# Antibody replacements at the interface with EutQ

The target was the ethanolamine utilization protein EutQ, from Pseudomonadota.

Target sequence: MSVVVHFKSSDRVFEPYGESSDKASISRLVGPGLSKSMGAGVARFDGCSIAWTVLYDELIVTLEGTFRLRVGDAVHECAPGDVLWIPAHTPLHYEGDGATVFYALSPVDWRQRAERADNG

Starting antibody Fv, numbered sequentially along each chain: VH: QVQLVQSGAEVKKPGSSVKVSCKASGGSFSGLLIHWVRQAPGQGLEWMGIIIVRVGTTYYNQRFKGRVTITADESTSTAYMELSSLRSEDTAVYYCARLLDPYSREDRGDVWGQGTLVTVSS VL: DIVMTQTPLSLSVTPGQPASISCRSSQSLFHFHVGNALHWYLQKPGQSPQLLIYEVSKRASGVPDRFSGSGSGTDFTLKISRVEAEDVGVYYCMQDLLTPVTFGQGTKLEIK

Predicted starting complex, target first:
């Protein structure tokens, strides 16, 4: 049975991630234990460049600072209020200067959906 | 904290099926992702599959996809793993587990069932 | 599938001495939304596996500080600073970044 969950910003805890862990952090909010379809969280980026290829569709809303999404030679620089839609299988870098973003993604079970015949 | 208790040991003939139960208590069943892992005597751990209880969606190790069925019954807070067309190499201890959840800040550990020995012999 | 390779497969250690176990993955286990999806388990004789170290270096609840984990990318190490008799069992590394979840072959630790 689904219930409404209120994630207050005053209760938010960020966990560092990546090898330069003080430059990027994440607060994971919505996962497959809570939602049938969507994942969501809040992330911070400050003076980092984090390479990834998304395995899901992702929406990112910039809340604070400057967020940058690098896609090949293109750079999408985002001010607070800007929204990016990122299709699955986009190779990218997450970057920022004092950036705080909200992200949402689908499908929430992207980790479990991955069929890797011989993906090592 | 969630606890997982499994059904008792079984002896089966080749070609038959076995259904192992995994009853959860002490927490929300619908929020669980329940993994199934087996271990043949003297061997390592082999992941079989997972059920996402809230949606009922399952994913299987392709090695077992044709023979493994994982289900959950929310009314009894119980997950099941059924393995069909049993062979002697399916002799193993079968575990259910709730592995560490990155979406829960208080969780710094796994929960494993006690294991269910399934012996397949003529 | 992500292949996890442990070395050594067997250790015999005098009590009080250090031990070190290596694990190599066939691809990076880091992910933006997940962190470092490399974990270490101990299976004591006759018991279910138990989590020792999660996300490379974080100790699970109740695990003594003589256990430590390190590594990055594809190369990871579990260290026991002073082996005790209760540490006997089989140690596994495991990744849960992507399905299927995969384990290393296991390292059996025995007391000399």
């Amino acid at each position: 049975m689904s219930v409404v969950v209120h994630f207050k910003s005053s209760d938010r805890v960020f966990e560092p991630y990546g090898e330069s862990s003080d430059k990027a952090s994440i607060s994971r909010l919505v996962g497959p234990g809570l939602s049938k379809s969507m994942g969501a969280g809040v992330a911070r980026f400050d003076g980092c460049s984090i390479a990834w290829t998304v395995l899901y569709d992702e929406l990112i809303v910039t809340l604070e600072g400057t967020f940058r999404l690098r896609v090949g030679d293109a750079v999408h620089e985002c001010a607070p209020g800007d929204v990016l839609w990122i299709p699955a299988h986009t190779p990218l870098h997450y970057e920022g200067d004092g950036a705080t973003v909200f992200y949402a993604l689908s499908p929430v079970d992207w980790r479990q959906r991955a069929e890797r015949a011989d993906n090592g | 904290q969630v606890q997982l208790v499994q059904s008792g040991a079984e002896v089966k003939k080749p070609g038959s099926s076995v259904k192992v139960s995994c009853k959860a208590s002490g927490g929300s069943f619908s929020g669980l992702l329940i993994h199934w892992v087996r271990q043949a005597p003297g061997q390592g751990l082999e992941w079989m599959g997972i059920i996402i209880v809230r949606v009922g969606t399952t994913y299987y190790n392709q090695r077992f996809k044709g023979r493994v069925t994982i289900t959950a019954d929310e009314s009894t807070s119980t997950a099941y793993m059924e393995l069909s067309s049993l062979r002697s190499e399916d002799t193993a201890v079968y575990y259910c587990a709730r592995l560490l959840d990155p979406y829960s800040r208080e969780d710094r550990g796994d929960v494993w069932g006690q294991g269910t020995l399934v012996t397949v012999s003529s | 599938d992500i292949v996890m390779t442990q070395t050594p497969l067997s250790l015999s250690v005098t009590p009080g001495q250090p031990a070190s176990i290596s694990c190599r993955s066939s691809q990076s286990l880091f992910h933006f939304h997940v962190g470092n999806a490399l974990h270490w388990y101990l299976q004591k004789p006759g018991q279910s596996p138990q989590l020792l170290i999660y996300e490379v270096s974080k100790r699970a609840s109740g695990v003594p500080d003589r256990f430590s984990g390190s590594g990055s990318g594809t190369d990871f190490t579990l260290k026991i600073s002073r082996v005790e008799a209760e540490d006997v069992g089989v140690y596994y590394c495991m990744q849960d970044l992507l399905t299927p979840v995969t384990f290393g072959q296991g390292t059996k630790l025995e007391i000399k």

All structures were predicted, and every binding outcome was inferred from them rather than measured.

## The heavy CDR2 and light CDR3 contacts

The first candidate combined Y to I at heavy position 59 with D to N at light position 96, and ranked worse than the start. Heavy Y59 had hydrogen-bonded to target D109, and light D96 had formed a salt bridge with target R111. No reliable pose emerged to show what became of either contact.

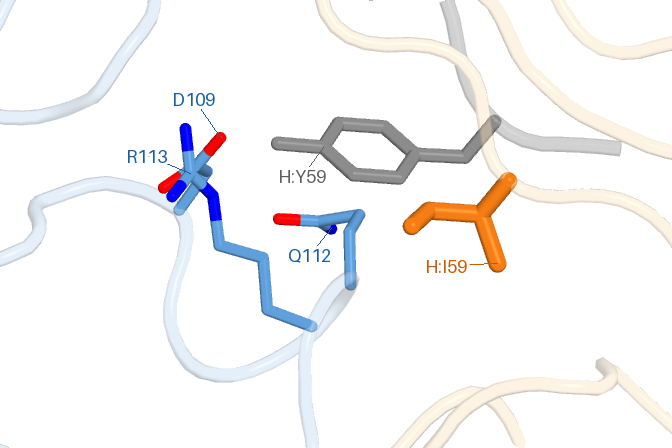
Y (gray) to I (orange) at heavy position 59, with target D109, Q112 and R113 in blue. The close-ups each come from a single predicted structure, whose polar contacts are dashed; the discussion ignores those that don't recur across predictions.

Replacing R with W at heavy position 54 left the ranking about the same. Arginine had hydrogen-bonded to the backbone of target G33 and L34. Tryptophan kept the L34 bond and spread onto target M1, S2, S35 and K36, without evident benefit.

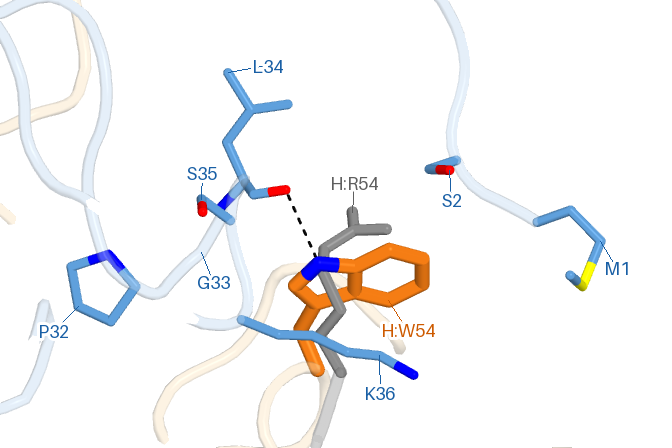
R to W at heavy position 54, beside target M1, S2 and P32 through K36.

With F to M at light position 32 and D to Y at light position 96, predicted binding was essentially unchanged. Methionine still touched target F45 and Y94, lost A43, and hydrogen-bonded to Y17 through its backbone. The light-chain salt bridge to target R111 disappeared, but heavy D101 formed one, perhaps compensating.

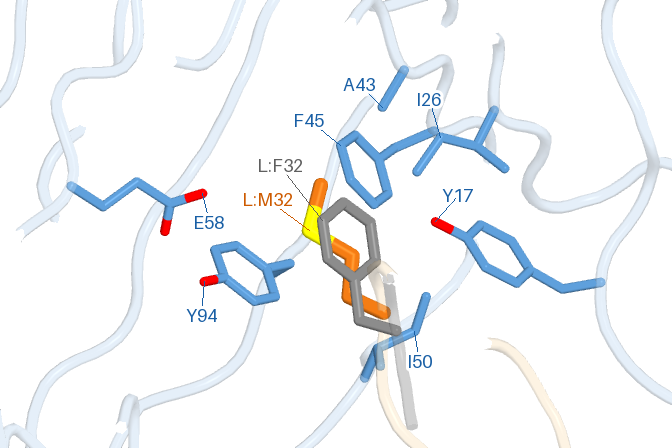
F to M at light position 32, among target Y17, A43, F45 and Y94.

A candidate carrying Y to F at heavy position 59, Y to N at heavy 103, R to Y at heavy 105 and D to S at light 96 was predicted to bind worse. Heavy Y103 had lain against target R28 and V30 through P32, a surface asparagine might cover poorly. The complex was too uncertain to test that explanation.

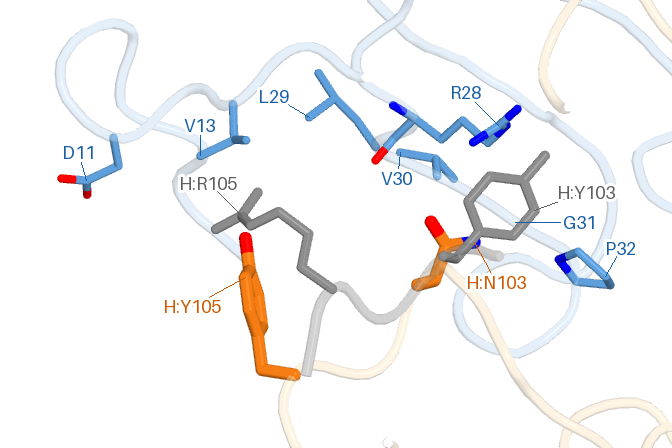
Y to N at heavy position 103 and R to Y at heavy 105, overlaid on the earlier pose near target V13 and R28 through P32.

R to Y at heavy position 54 ranked level with the start. Tyrosine exchanged the bonds to the target backbone for one to target S2 and rested against L34 through K36, suggesting a tolerant site.

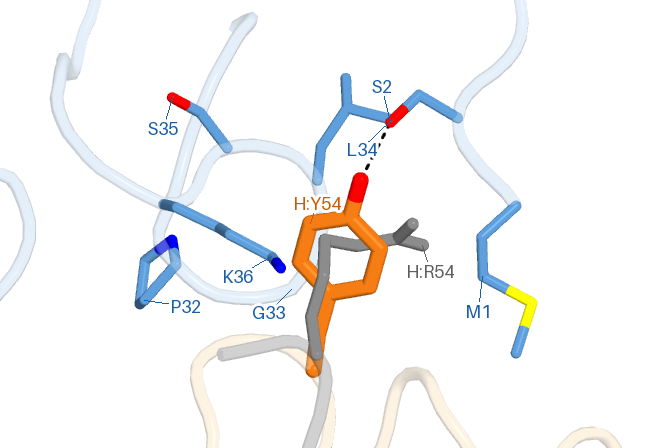
R to Y at heavy position 54, near target S2, L34, S35 and K36.

## The light CDR1 pocket and surrounding loops

P to Q at heavy position 102 was combined with H to M at light 33, V to A at light 34 and T to Y at light 99. The modelled interface deteriorated, leaving no dependable pose. Light H33 had hydrogen-bonded to target Y56 and E58, which methionine is ill suited to do, although any of the replacements could have contributed.

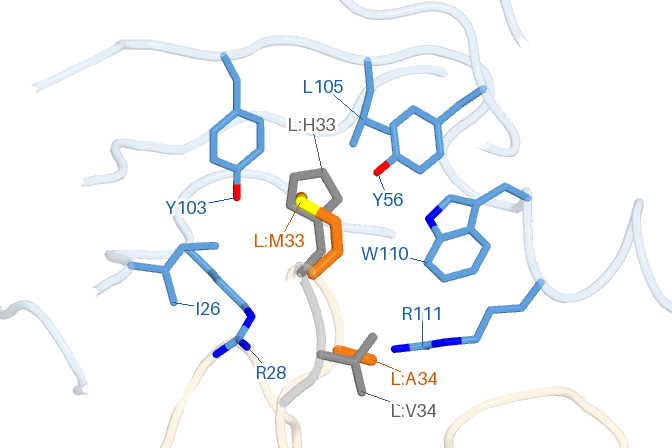
H to M at light position 33 and V to A at light 34, near target R28, Y56 and W110.

F to T at light position 30 made little difference to predicted binding. Phenylalanine had touched target Y17 and G18, whereas threonine made no persistent contact, so that packing appeared dispensable here.

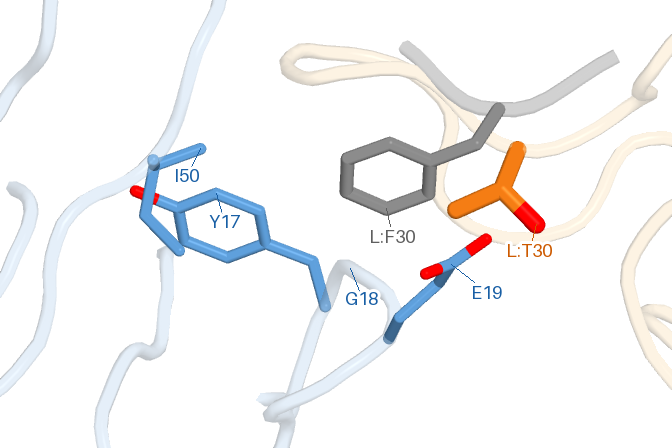
F to T at light position 30, beside target Y17 and G18.

The candidate with L to F at heavy position 33, Y to L at heavy 59, Y to F at heavy 103 and L to R at light 97 was expected to be a weaker binder. It could not be placed reliably on the target. Leucine lacks the hydroxyl that had linked heavy Y59 to target D109, one possible cause among several.

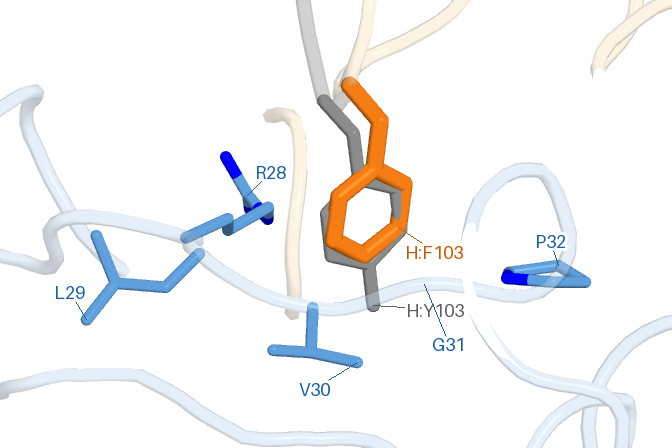
Y to F at heavy position 103, alongside target R28 through P32.

Together, R to K at heavy position 54, P to A at heavy 102, R to V at heavy 105 and F to W at light 30 ranked about the same as the start. Heavy K54 bonded to target S2, heavy A102 still touched target R28, and heavy V105 lost the contact with target V13. Light W30 met target Y17 and I50.

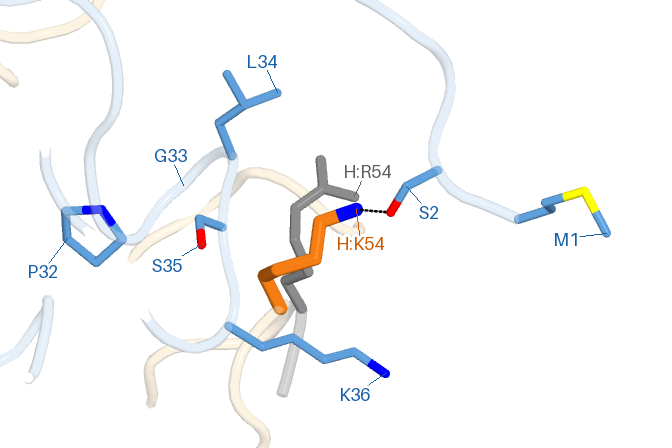
R to K at heavy position 54, near target S2, L34 and K36.

With R to T at heavy position 54, Y to A at heavy 59, Y to F at heavy 103 and F to Y at light 32, the modelled interaction got weaker. Alanine could not preserve the side-chain bond to target D109, and the added hydroxyl may have fitted poorly beside target A43, F45 and Y94. No trustworthy pose was available to confirm either idea, and the start remained the running best.

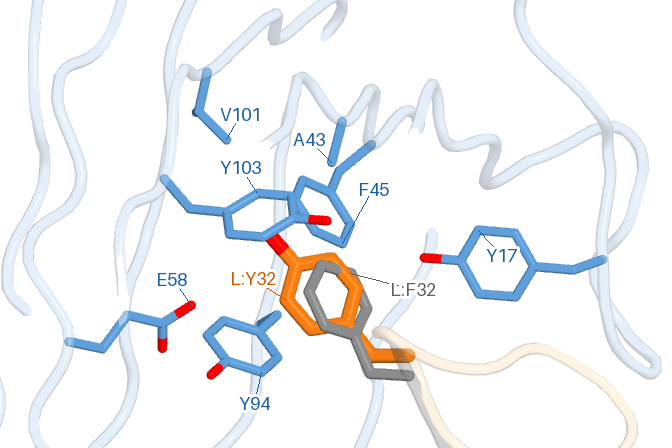
F to Y at light position 32, among target Y17, A43, F45 and Y94.

## The surfaces around target Q112 and W52

I to Y at heavy position 52 ranked far better and became the running best. Isoleucine had packed against target P32, D109 and Q112. Tyrosine lay against P32 and G33 and hydrogen-bonded to Q112. A ring with a polar tip probably suited this mixed surface, even though heavy L33 and R54 lost some contacts.

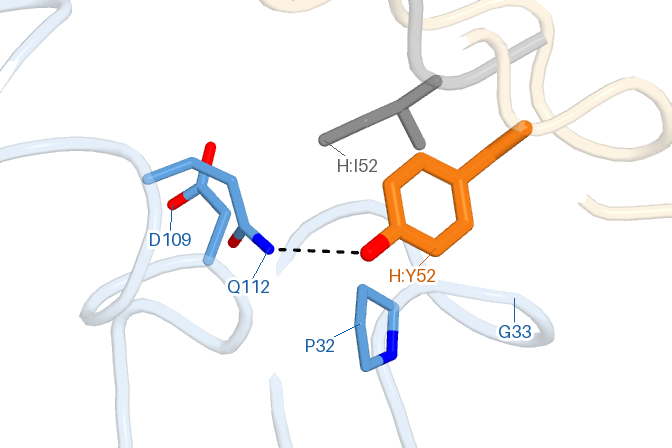
I to Y at heavy position 52, with target P32, G33, D109 and Q112.

S to R at heavy position 104, paired with H to D at light position 31, was predicted to bind far better, and both were carried forward. Neither residue at heavy 104 made lasting target contact. Light D31, like the histidine, hydrogen-bonded to target W52 and Y56. Light F30 and F32 now reached target W52, and light L97 reached target W110. Closer seating of these loops might explain the gain, but neither replacement was tested alone.

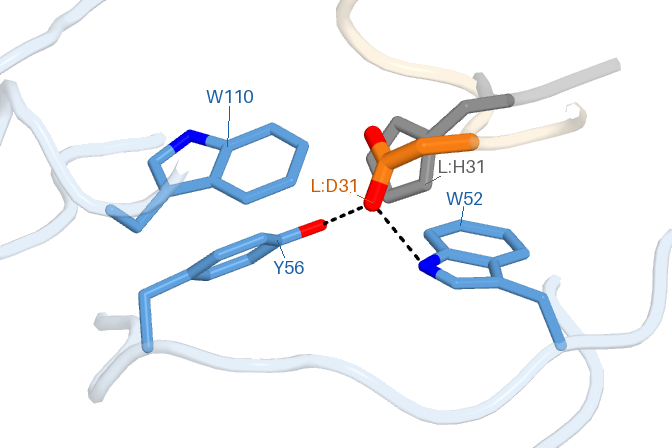
H to D at light position 31, beside target W52, Y56 and W110.

Combining R to Y at heavy position 54, Y to F at heavy 103, F to V at light 30 and L to Y at light 98 gave a candidate that ranked worse than the running best. Light F30 had contacted target Y17, I50 and W52, but valine only grazed Y17. Light D31 also lost its bonds to target W52 and Y56, and heavy P102 its backbone bond to target R28. These losses plausibly outweighed new contacts such as light Y98 against target L55.

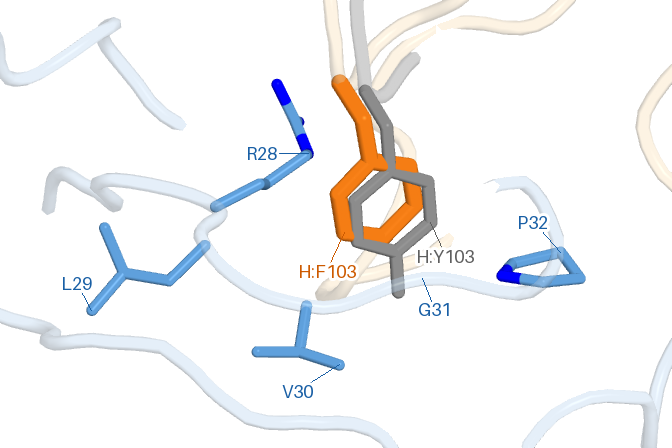
Y to F at heavy position 103, next to target R28 through P32.

## The regions near target R111 and E15

After D to E at light position 96, the modelled interaction got far weaker. Glutamate kept the backbone hydrogen bond to target R111 but lost the salt bridge, and light F32 lost contact with target W52. The longer side chain may have fitted poorly in this background. The bridge alone was an incomplete explanation, since the earlier tyrosine candidate had tolerated its loss.

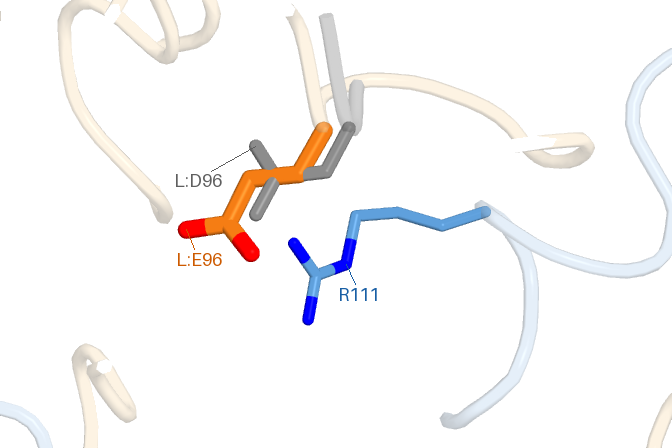
D to E at light position 96, beside target R111.

R to K at heavy position 108 left the ranking essentially unchanged and was not retained. Neither side chain engaged the target steadily, although light T99 lost a hydrogen bond to the backbone of target R111.

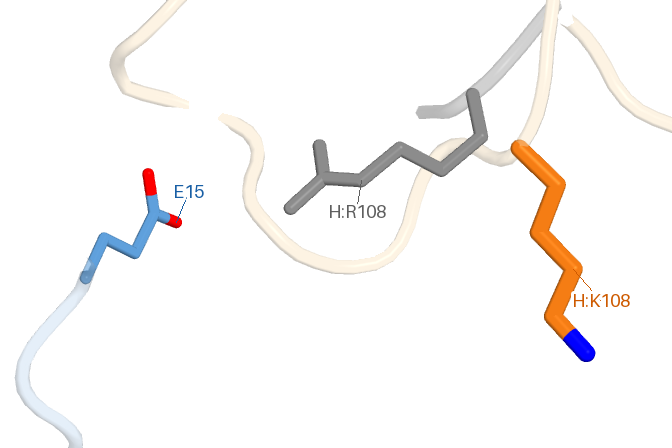
R to K at heavy position 108, with target E15.

The next candidate carried S to T at heavy position 28, T to R at heavy 57, L to Y at heavy 100 and T to A at light 99. The modelled interface improved, making it the running best. Where heavy T57 had only touched target K36, arginine added a hydrogen bond to its backbone and a salt bridge with target D109. That was a plausible, though unisolated, source of the gain. Light A99 kept the backbone-to-backbone bond with target R111, while heavy positions 28 and 100 still made no steady contact.

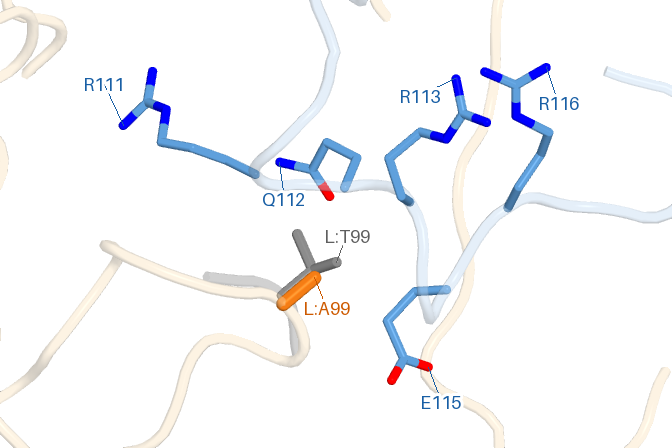
T to A at light position 99, near target R111 and Q112.

A candidate with Y to H at heavy position 103, R to H at heavy 105, R to N at heavy 108 and K to N at light 58 was expected to be a weaker binder. Heavy H103 lost the packing against target V30 and P32, heavy N108 lacked the salt bridge that arginine had by then formed with target E15, and light N58 no longer brushed target P16. New bonds from heavy H105 to target E15 and R28 apparently did not compensate.

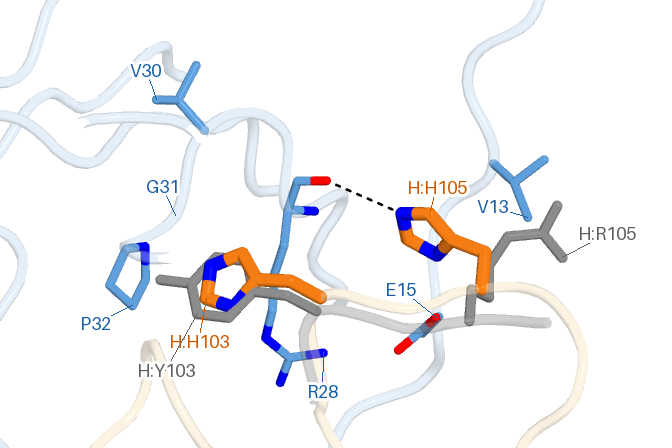
Y to H at heavy position 103 and R to H at heavy 105, near target E15, R28, V30 and P32.

## The whole interface

The best design overall ranked far better than the start and had a confidently predicted interface. Its replacements were heavy T28, Y52, R57, Y100 and R104, and light D31 and A99.

Final sequence: VH: QVQLVQSGAEVKKPGSSVKVSCKASGGTFSGLLIHWVRQAPGQGLEWMGIIYVRVGRTYYNQRFKGRVTITADESTSTAYMELSSLRSEDTAVYYCARLYDPYRREDRGDVWGQGTLVTVSS VL: DIVMTQTPLSLSVTPGQPASISCRSSQSLFDFHVGNALHWYLQKPGQSPQLLIYEVSKRASGVPDRFSGSGSGTDFTLKISRVEAEDVGVYYCMQDLLAPVTFGQGTKLEIK

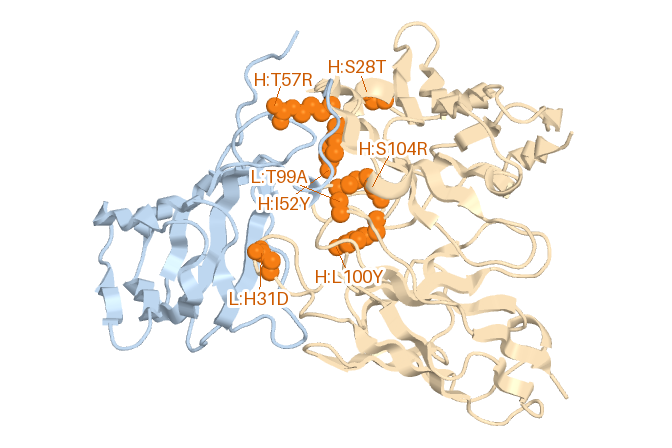
The final complex, with the target pale blue, the binder pale orange and the side chains that differ from the start as orange spheres.

On the heavy chain, the predictions favored tyrosine at position 52, spanning target P32 and Q112, the only gain traced to a single replacement. More tentatively, they favored arginine at 57 and tyrosine at 59 as partners for target D109, and tyrosine at 103 across target R28 through P32. Every candidate altering heavy 59 or 103 ranked worse, though always with other replacements present. Heavy 54 tolerated large aromatic or basic side chains.

On the light chain, the favored arrangement placed aspartate at 31 against target W52 and Y56, a hydrophobic side chain at 32 beside target F45 and Y94, and histidine at 33 bonded to target Y56 and E58. Light 96 and 99 held target R111 through their backbones. The predictions argued against glutamate at light 96 and, less firmly, against shrinking light F30 once it packed against target W52.